Mutations in a nanobody directed at an IS3 family transposase

The target was an IS3 family transposase from Bacillota.

Target sequence: MEITRPNHVWGVDITYLRMGRGFMYLFTIIDWFSRKVIDYELSSTLEKGFVIDCLKRALRHGKPAIINSDQGSHFTNADYLGLLKEYGIQVSMDGKGRATDNSRTERFFRALKYECIYLNEFENPKELRKGIRRYVTFYNTDR

Starting nanobody, numbered sequentially rather than by an antibody scheme: DVQLVESGGGLVQPGGSLRLSCAASESIFRGYSMAWYRQGPGEQRELVAVIMDNGSPGYADSVKGRFTISRDNAKNMVYLLMSNLRPEDTAVYYCNREFKGPWGQGTQVTVSS

The two are predicted to dock like this:
Amino acid sequence: MEITRPNHVWGVDITYLRMGRGFMYLFTIIDWFSRKVIDYELSSTLEKGFVIDCLKRALRHGKPAIINSDQGSHFTNADYLGLLKEYGIQVSMDGKGRATDNSRTERFFRALKYECIYLNEFENPKELRKGIRRYVTFYNTDR
Amino acid sequence: DVQLVESGGGLVQPGGSLRLSCAASESIFRGYSMAWYRQGPGEQRELVAVIMDNGSPGYADSVKGRFTISRDNAKNMVYLLMSNLRPEDTAVYYCNREFKGPWGQGTQVTVSS
Repeated sequence: MEITRPNHVWGVDITYLRMGRGFMYLFTIIDWFSRKVIDYELSSTLEKGFVIDCLKRALRHGKPAIINSDQGSHFTNADYLGLLKEYGIQVSMDGKGRATDNSRTERFFRALKYECIYLNEFENPKELRKGIRRYVTFYNTDR
Repeated sequence: DVQLVESGGGLVQPGGSLRLSCAASESIFRGYSMAWYRQGPGEQRELVAVIMDNGSPGYADSVKGRFTISRDNAKNMVYLLMSNLRPEDTAVYYCNREFKGPWGQGTQVTVSS
């Protein structure tokens, strides 16, 4: 599939981020054309609500033709799929044998980890959230 | 087509040890963080331990100090050494990268006297 414009395809994914104690989950939405982070959210749990809330927030400002994800439980549940259907967004999922379909999101996660997370000692969710905010601003403007 | 195979589970007494193994395809494994998850009866799947592609580990509080995650990048293998096992550790254990699906069959760990 050829990506030809902003808001053609958004890629979504979840990763984990370490802290001095424990870890948090990061959900991220990336525009595949511009490679910019549209929005993100941190959570201490894998409850489906933080994904849905982040998507609703992002959709107030723009709508893609397609959202691509993997086949994880957050991206196959009825609330997620129902939200996308309500907005008329086509659902695309990484298939078997397409290990790199969502590579733009994975590239961002790697950059975030090596350029921010691994270089700092964030002790708590508040510090981690501030660090990520600064990094995403840098990533979207200067990178 | 299964790209992940978990093994090493079994029945063990409280206080015992087990070593779980995960064989992954290169496309799932190389360059990615890998993790072990578990799912007890009637529960949601939870993250137990994670190992970054650079070898840095992380652990859920409930297993810290008892479990050790490791990886062998040459063999595309991830391991979970479980020590001082408790009945609460009874679950099906799965490996995957960063919450990806589809999941393998998992390996059952049962801690019972």

All structures and binding changes described here were predicted by computation, and none was observed experimentally.

The first candidate combined G31W in CDR1 with D53W in CDR2, and its predicted affinity was lower than that of the starting design, which served as the reference. Binder Gly31 had made a backbone hydrogen bond to target Arg110, while binder Asp53 had formed a salt bridge with that arginine and a hydrogen bond to target Tyr114. The candidate could not be placed reliably on the target. Either the lost charge or the bulk of two indole rings may have been responsible.

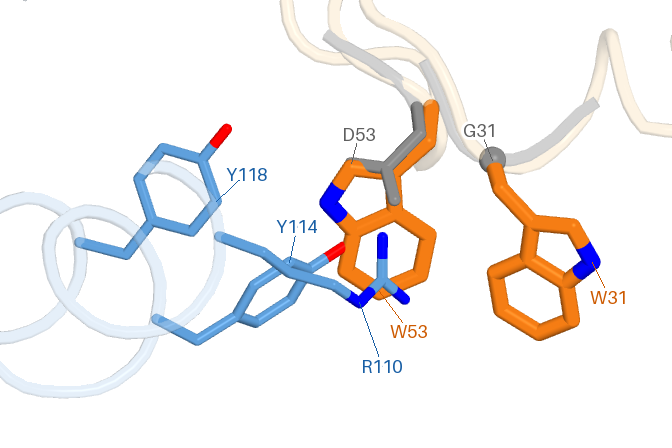
G31W and D53W overlaid on the earlier pose near target Arg110, Tyr114 and Tyr118, with old side chains in gray, new ones in orange and target residues in blue. Here and below, any dashes link polar atoms that lie close in one sampled model; a bond that most other predictions lack is treated as absent in the text.

Y32F in CDR1 with E98R in CDR3 was predicted to be a setback. Binder Tyr32 had hydrogen-bonded to target Glu106, and binder Glu98 had hydrogen-bonded to target Thr15 and paired with Lys113. No dependable binding mode emerged. Placing a positive charge beside the lysine was a plausible cause, although the tyrosine hydroxyl was removed at the same time.

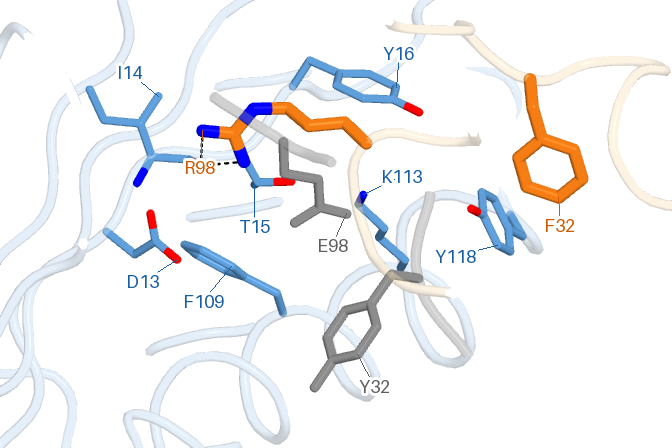
Y32F and E98R, shown with target residues including Thr15, Tyr16 and Lys113.

The Y32L variant was predicted to bind about as well as the reference and was not adopted. The nanobody took up a different pose, in which Leu32 only grazed target Tyr114 and lacked the tyrosine's contacts with target Glu106. Those contacts therefore appeared dispensable.

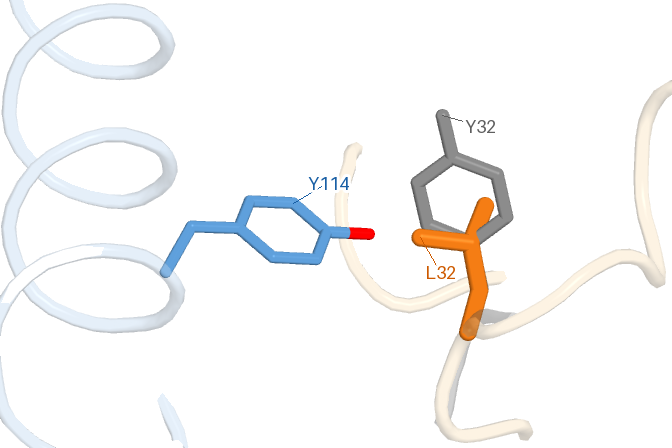
Y32L near target Tyr114, with the old binder overlaid on the new pose.

For variant K100R, in CDR3, computed affinity was similar to that of the reference, which was retained. Binder Lys100 had formed salt bridges with target Asp13, Asp70 and Glu106, whereas the arginine merely brushed Leu46, Asp70, Ser73 and His74. Binder Phe99 also exchanged target Tyr16, Tyr25 and Leu46 for Glu106 and Phe109. The contacts did not explain why losing the salt bridges cost so little.

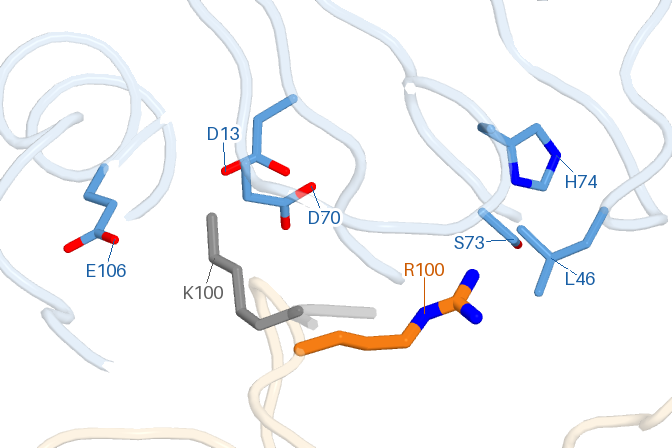
K100R, shown with target Asp13, Leu46, Asp70, Ser73, His74 and Glu106.

E98K with K100Y was, according to the model, a likely setback. Both original binder residues had formed salt bridges, Glu98 with target Lys113 and Lys100 with the target's acidic cluster, and the candidate had no well-defined pose. As with E98R, repulsion from Lys113 offered an explanation, but the two mutations were not separated here.

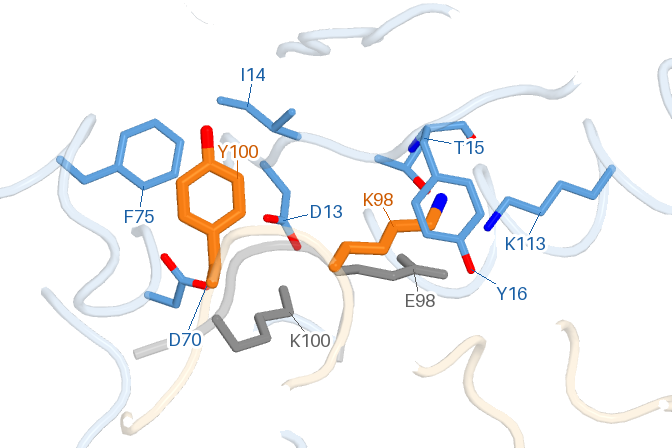
E98K and K100Y overlaid on the earlier pose, near target Asp13, Thr15, Asp70 and Lys113.

The variant carrying R97N and F99W in CDR3 was essentially no different from the reference in predicted binding and was set aside. Binder Arg97 had made only glancing contact with target Ala99, and Asn97 found no lasting partner. Binder Phe99 had rested against target Ile14, Thr15, Tyr16, Tyr25 and Leu46. In a different pose, Trp99 lay against target Glu106, Phe109, Arg110 and Lys113, apparently trading one packing surface for another.

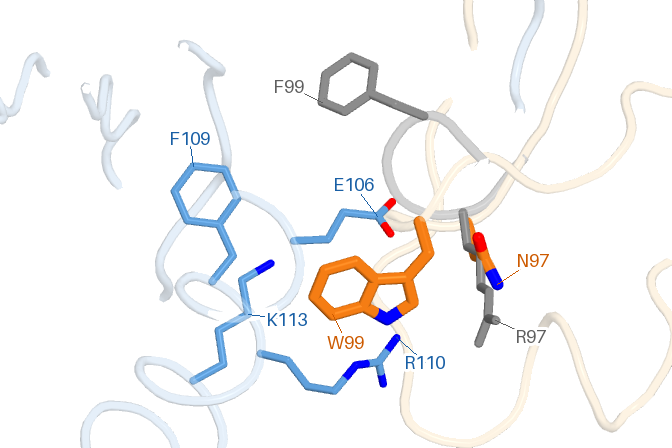
R97N and F99W with target Glu106, Phe109, Arg110 and Lys113, the old binder overlaid on the new pose.

With S33E in CDR1 and I51V in CDR2, predicted affinity was higher, and this candidate became the reference. Binder Ser33 had simply leaned on target Tyr16. Glu33 kept that contact and added hydrogen bonds to target Tyr16 and Tyr118 and a salt bridge with Lys113, all suitable partners for a carboxylate. Neither residue at binder position 51 engaged the target steadily, though an indirect contribution remained possible. The pose shifted, and packing was lost between binder Tyr32, Asp53 and Lys100 and target Glu106, Tyr114 and Asp70, respectively.

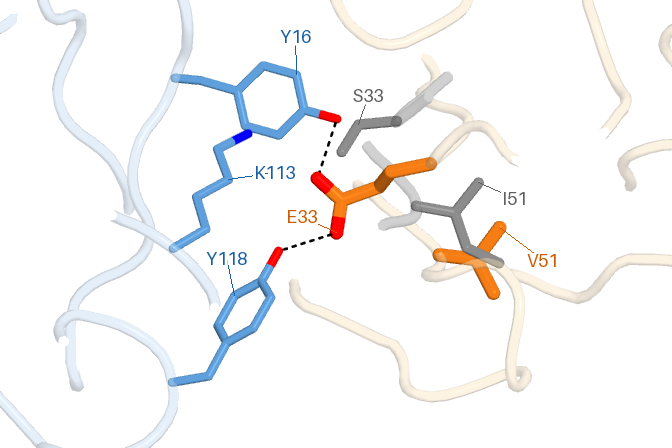
S33E and I51V, shown with target Tyr16, Lys113 and Tyr118.

E33L was predicted to be a major setback. Leucine approaches glutamate in size but can neither hydrogen-bond to target Tyr16 and Tyr118 through its side chain nor pair with Lys113, and no reliable complex was obtained. Because binder Val51 was still present, this result pointed to the carboxylate of Glu33 as an important part of the new interface.

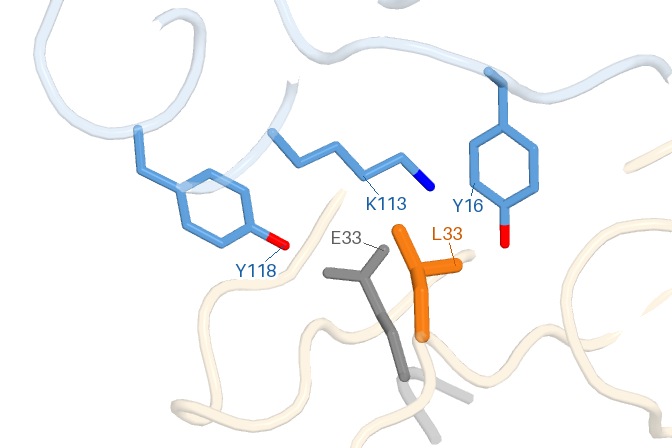
E33L, shown with target Tyr16, Lys113 and Tyr118.

The variant with E33D and F99N was modelled as a weaker binder than the reference, and its position on the target was uncertain. Binder Asp33 kept the charge but may have been too short to reach the target's lysine and two tyrosines. Asn99 removed a binder ring that, in the current reference, lay against target Glu106 and Phe109. Either change could have accounted for the decline.

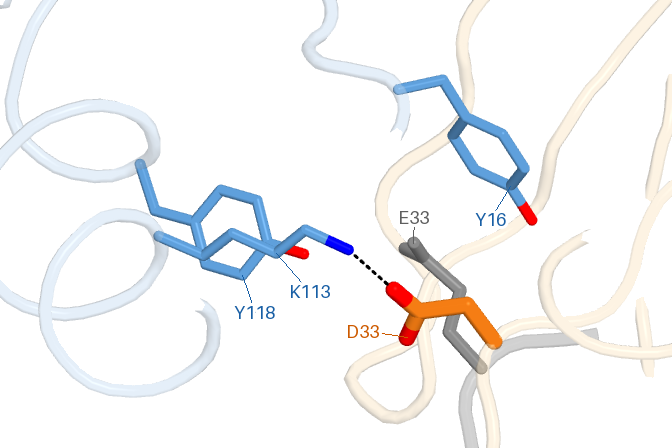
E33D, shown with target Tyr16, Lys113 and Tyr118.

Variant G101W, in CDR3, had higher predicted affinity than the reference and replaced it. Binder Gly101 had made no persistent contact, whereas Trp101 lay along target Asp70, Gln71 and Gly72 and made a backbone hydrogen bond to Asp70. Binder Phe99 also gained packing with target Ile14 and His74, and binder Lys100 regained its salt bridge with target Glu106. The broad indole probably helped by covering a loop surface that glycine could not reach.

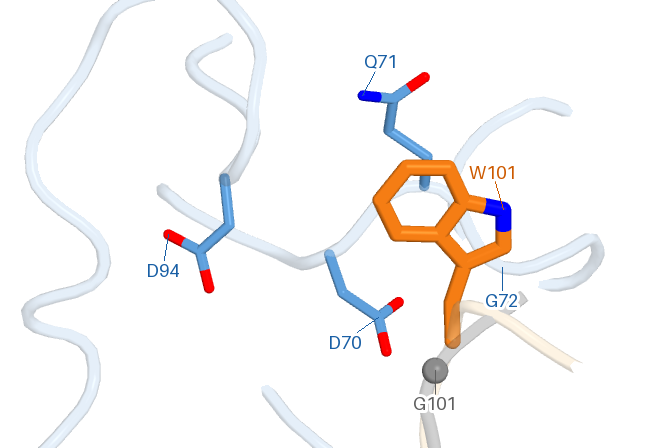
G101W, shown with target Asp70, Gln71, Gly72 and Asp94.

E98D with K100Y was computed to be an improvement, and both mutations were carried forward. Binder Asp98 preserved the hydrogen bond to target Thr15 and the salt bridge with Lys113 while adding packing against Thr15. Binder Tyr100 gave up the lysine's salt bridges with target Asp13 and Glu106, and instead hydrogen-bonded to the backbone of target Gly97 and packed against Gly97 and Ala99. Binder Phe99 left target His74 and returned to Thr15, Tyr16 and Tyr25, while binder Trp101 lost its backbone hydrogen bond. K100Y had fared worse alongside E98K, which suggested a preference for an acid at position 98, although the reference had changed in the meantime.

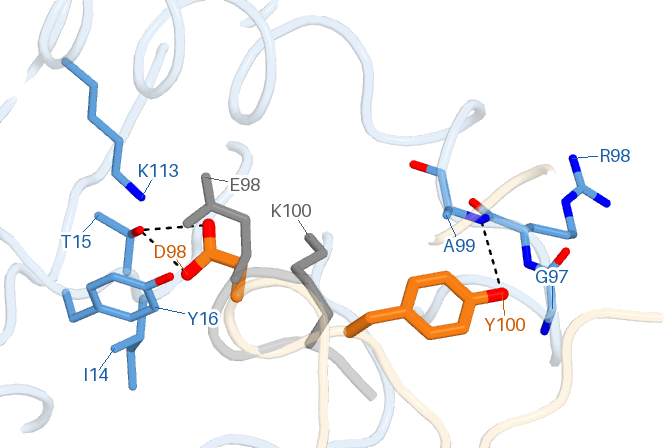
E98D and K100Y, shown with target residues including Thr15, Gly97, Ala99 and Lys113.

The G58S variant, altered in CDR2, was predicted to be a stronger binder and became the reference. Binder Gly58 had only skimmed target Arg18 and Phe23, whereas Ser58 packed against Phe23. The small side chain plausibly filled a gap beside that ring. The gain came even though binder Tyr100 lost its hydrogen bond and packing with target Gly97.

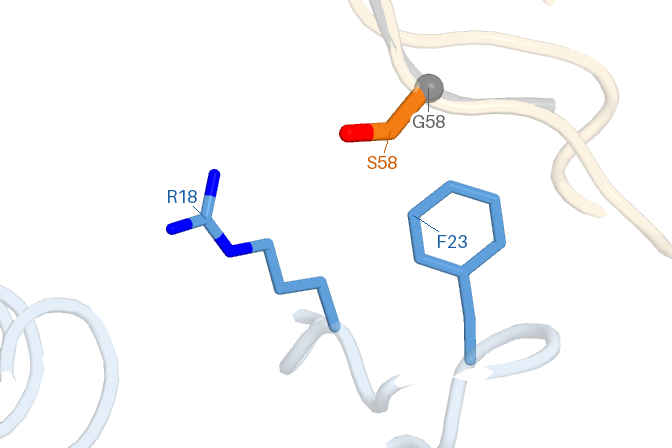
G58S, shown with target Arg18 and Phe23.

For variant Y32S, expected affinity was similar to that of the reference, and the mutation was not kept. Binder Tyr32 by now made only marginal contact with target Glu106 and Arg110, and serine made none that lasted. Binder Glu33 and Tyr37 lost packing with target Tyr16, while binder Tyr100 recovered it with target Gly97. As with Y32L, the aromatic ring seemed unnecessary.

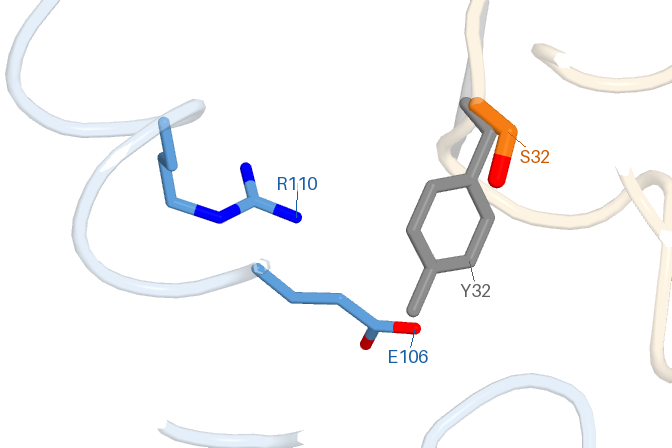
Y32S, shown with target Glu106 and Arg110.

Y32G was a predicted setback. Like serine, binder Gly32 had no stable partner, and the same packing with target Tyr16 disappeared, this time with no gain elsewhere. The contacts did little to explain the difference. Since leucine and serine had been tolerated, glycine may have made CDR1 too flexible.

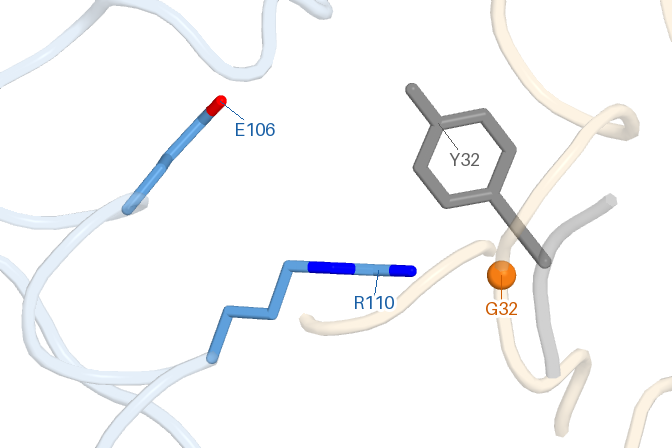
Y32G, shown with target Glu106 and Arg110.

The variant combining Y32S and F99S was computed to bind more weakly than the reference. Binder Phe99 had nestled among target Ile14, Thr15, Tyr16, Tyr25 and Leu46, whereas Ser99 offered only a hydrogen bond to the Ile14 backbone. Binder Asp98 moved its packing from target Thr15 to Tyr16 and regained a salt bridge with Lys113, and the changes seen with Y32S recurred. Because Y32S alone had been neutral, removing the ring from this largely hydrophobic patch was the probable cause.

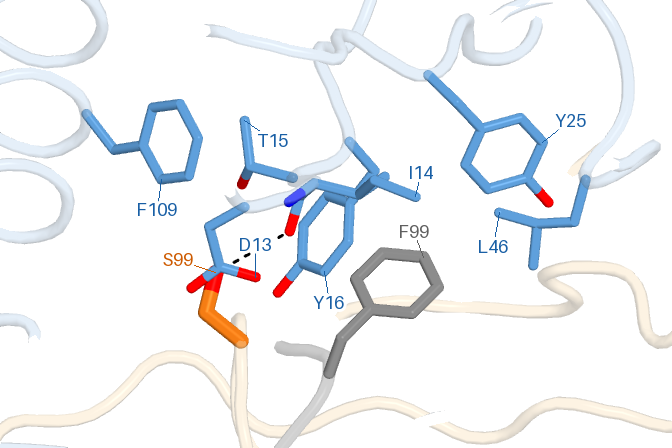
F99S, shown with target residues including Ile14, Thr15, Tyr16, Tyr25 and Leu46.

With W101Y and P102D in CDR3, predicted affinity was far lower than that of the reference. Binder Tyr101 retained the tryptophan's packing with target Asp70, Gln71 and Lys96 and added hydrogen bonds to the backbone of Gly95, Lys96 and Gly97. Binder Pro102 had rested on target Lys96, which Asp102 scarcely reached despite its complementary charge. Binder Glu33 and Tyr37 lost packing with target Tyr16, and binder Asp98 regained its bridge to target Lys113. These contacts did not account for so large a decline. Losing proline's restraint on the loop may have contributed, but neither mutation was examined alone.

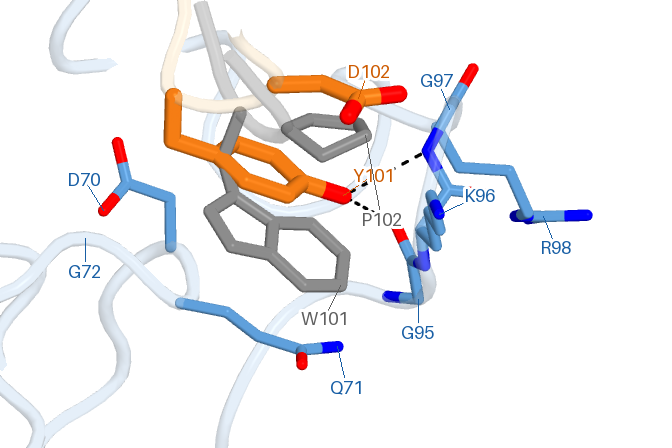
W101Y and P102D, shown with target residues including Asp70, Gln71, Gly95, Lys96 and Gly97.

The best design overall was the reference established by G58S, carrying S33E, I51V, G58S, E98D, K100Y and G101W. It was predicted to bind far better than the starting nanobody, and its interface was modelled with confidence.

Final sequence: DVQLVESGGGLVQPGGSLRLSCAASESIFRGYEMAWYRQGPGEQRELVAVVMDNGSPSYADSVKGRFTISRDNAKNMVYLLMSNLRPEDTAVYYCNRDFYWPWGQGTQVTVSS

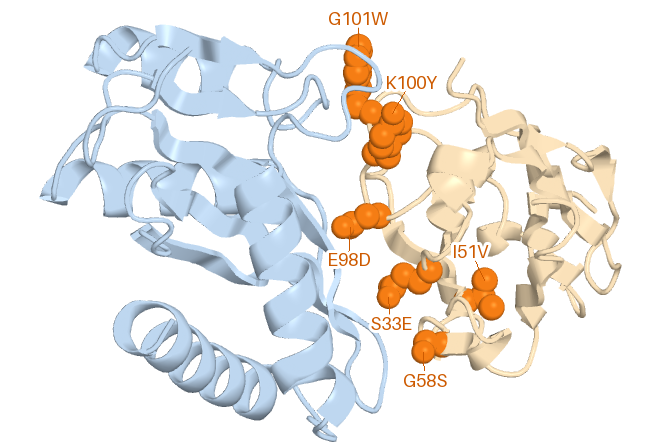
The whole final complex, with the target in pale blue, the binder in pale orange and side chains that differ from the start as orange spheres.

Taken together, the predictions favored a binder with two acidic anchors and aromatic packing from CDR3. Binder position 33 was best served by glutamate, which reached target Tyr16, Lys113 and Tyr118, and position 98 by an acid beside target Thr15. Phenylalanine at 99 suited the target patch around Ile14, Tyr16, Tyr25 and Leu46. Tryptophan at 101, followed by proline, covered target Asp70, Gln71 and Lys96, and serine at 58 fitted against target Phe23. Unchanged binder residues completed the interface: Tyr37, Leu47, Val50, Met52 and Ala60 met the target's aromatic rings, Gln44 contacted target Glu47, and Asp61 paired with target Arg21.

The predictions required neither a positive charge at binder position 100 nor a ring at 32. They disfavored leucine at 33, glycine at 32 and, within paired mutations, a basic residue at 98 or a small polar one at 99. They also argued against tryptophans at both 31 and 53, and against replacing Trp101 and Pro102 with tyrosine and aspartate, even though that exchange added hydrogen bonds.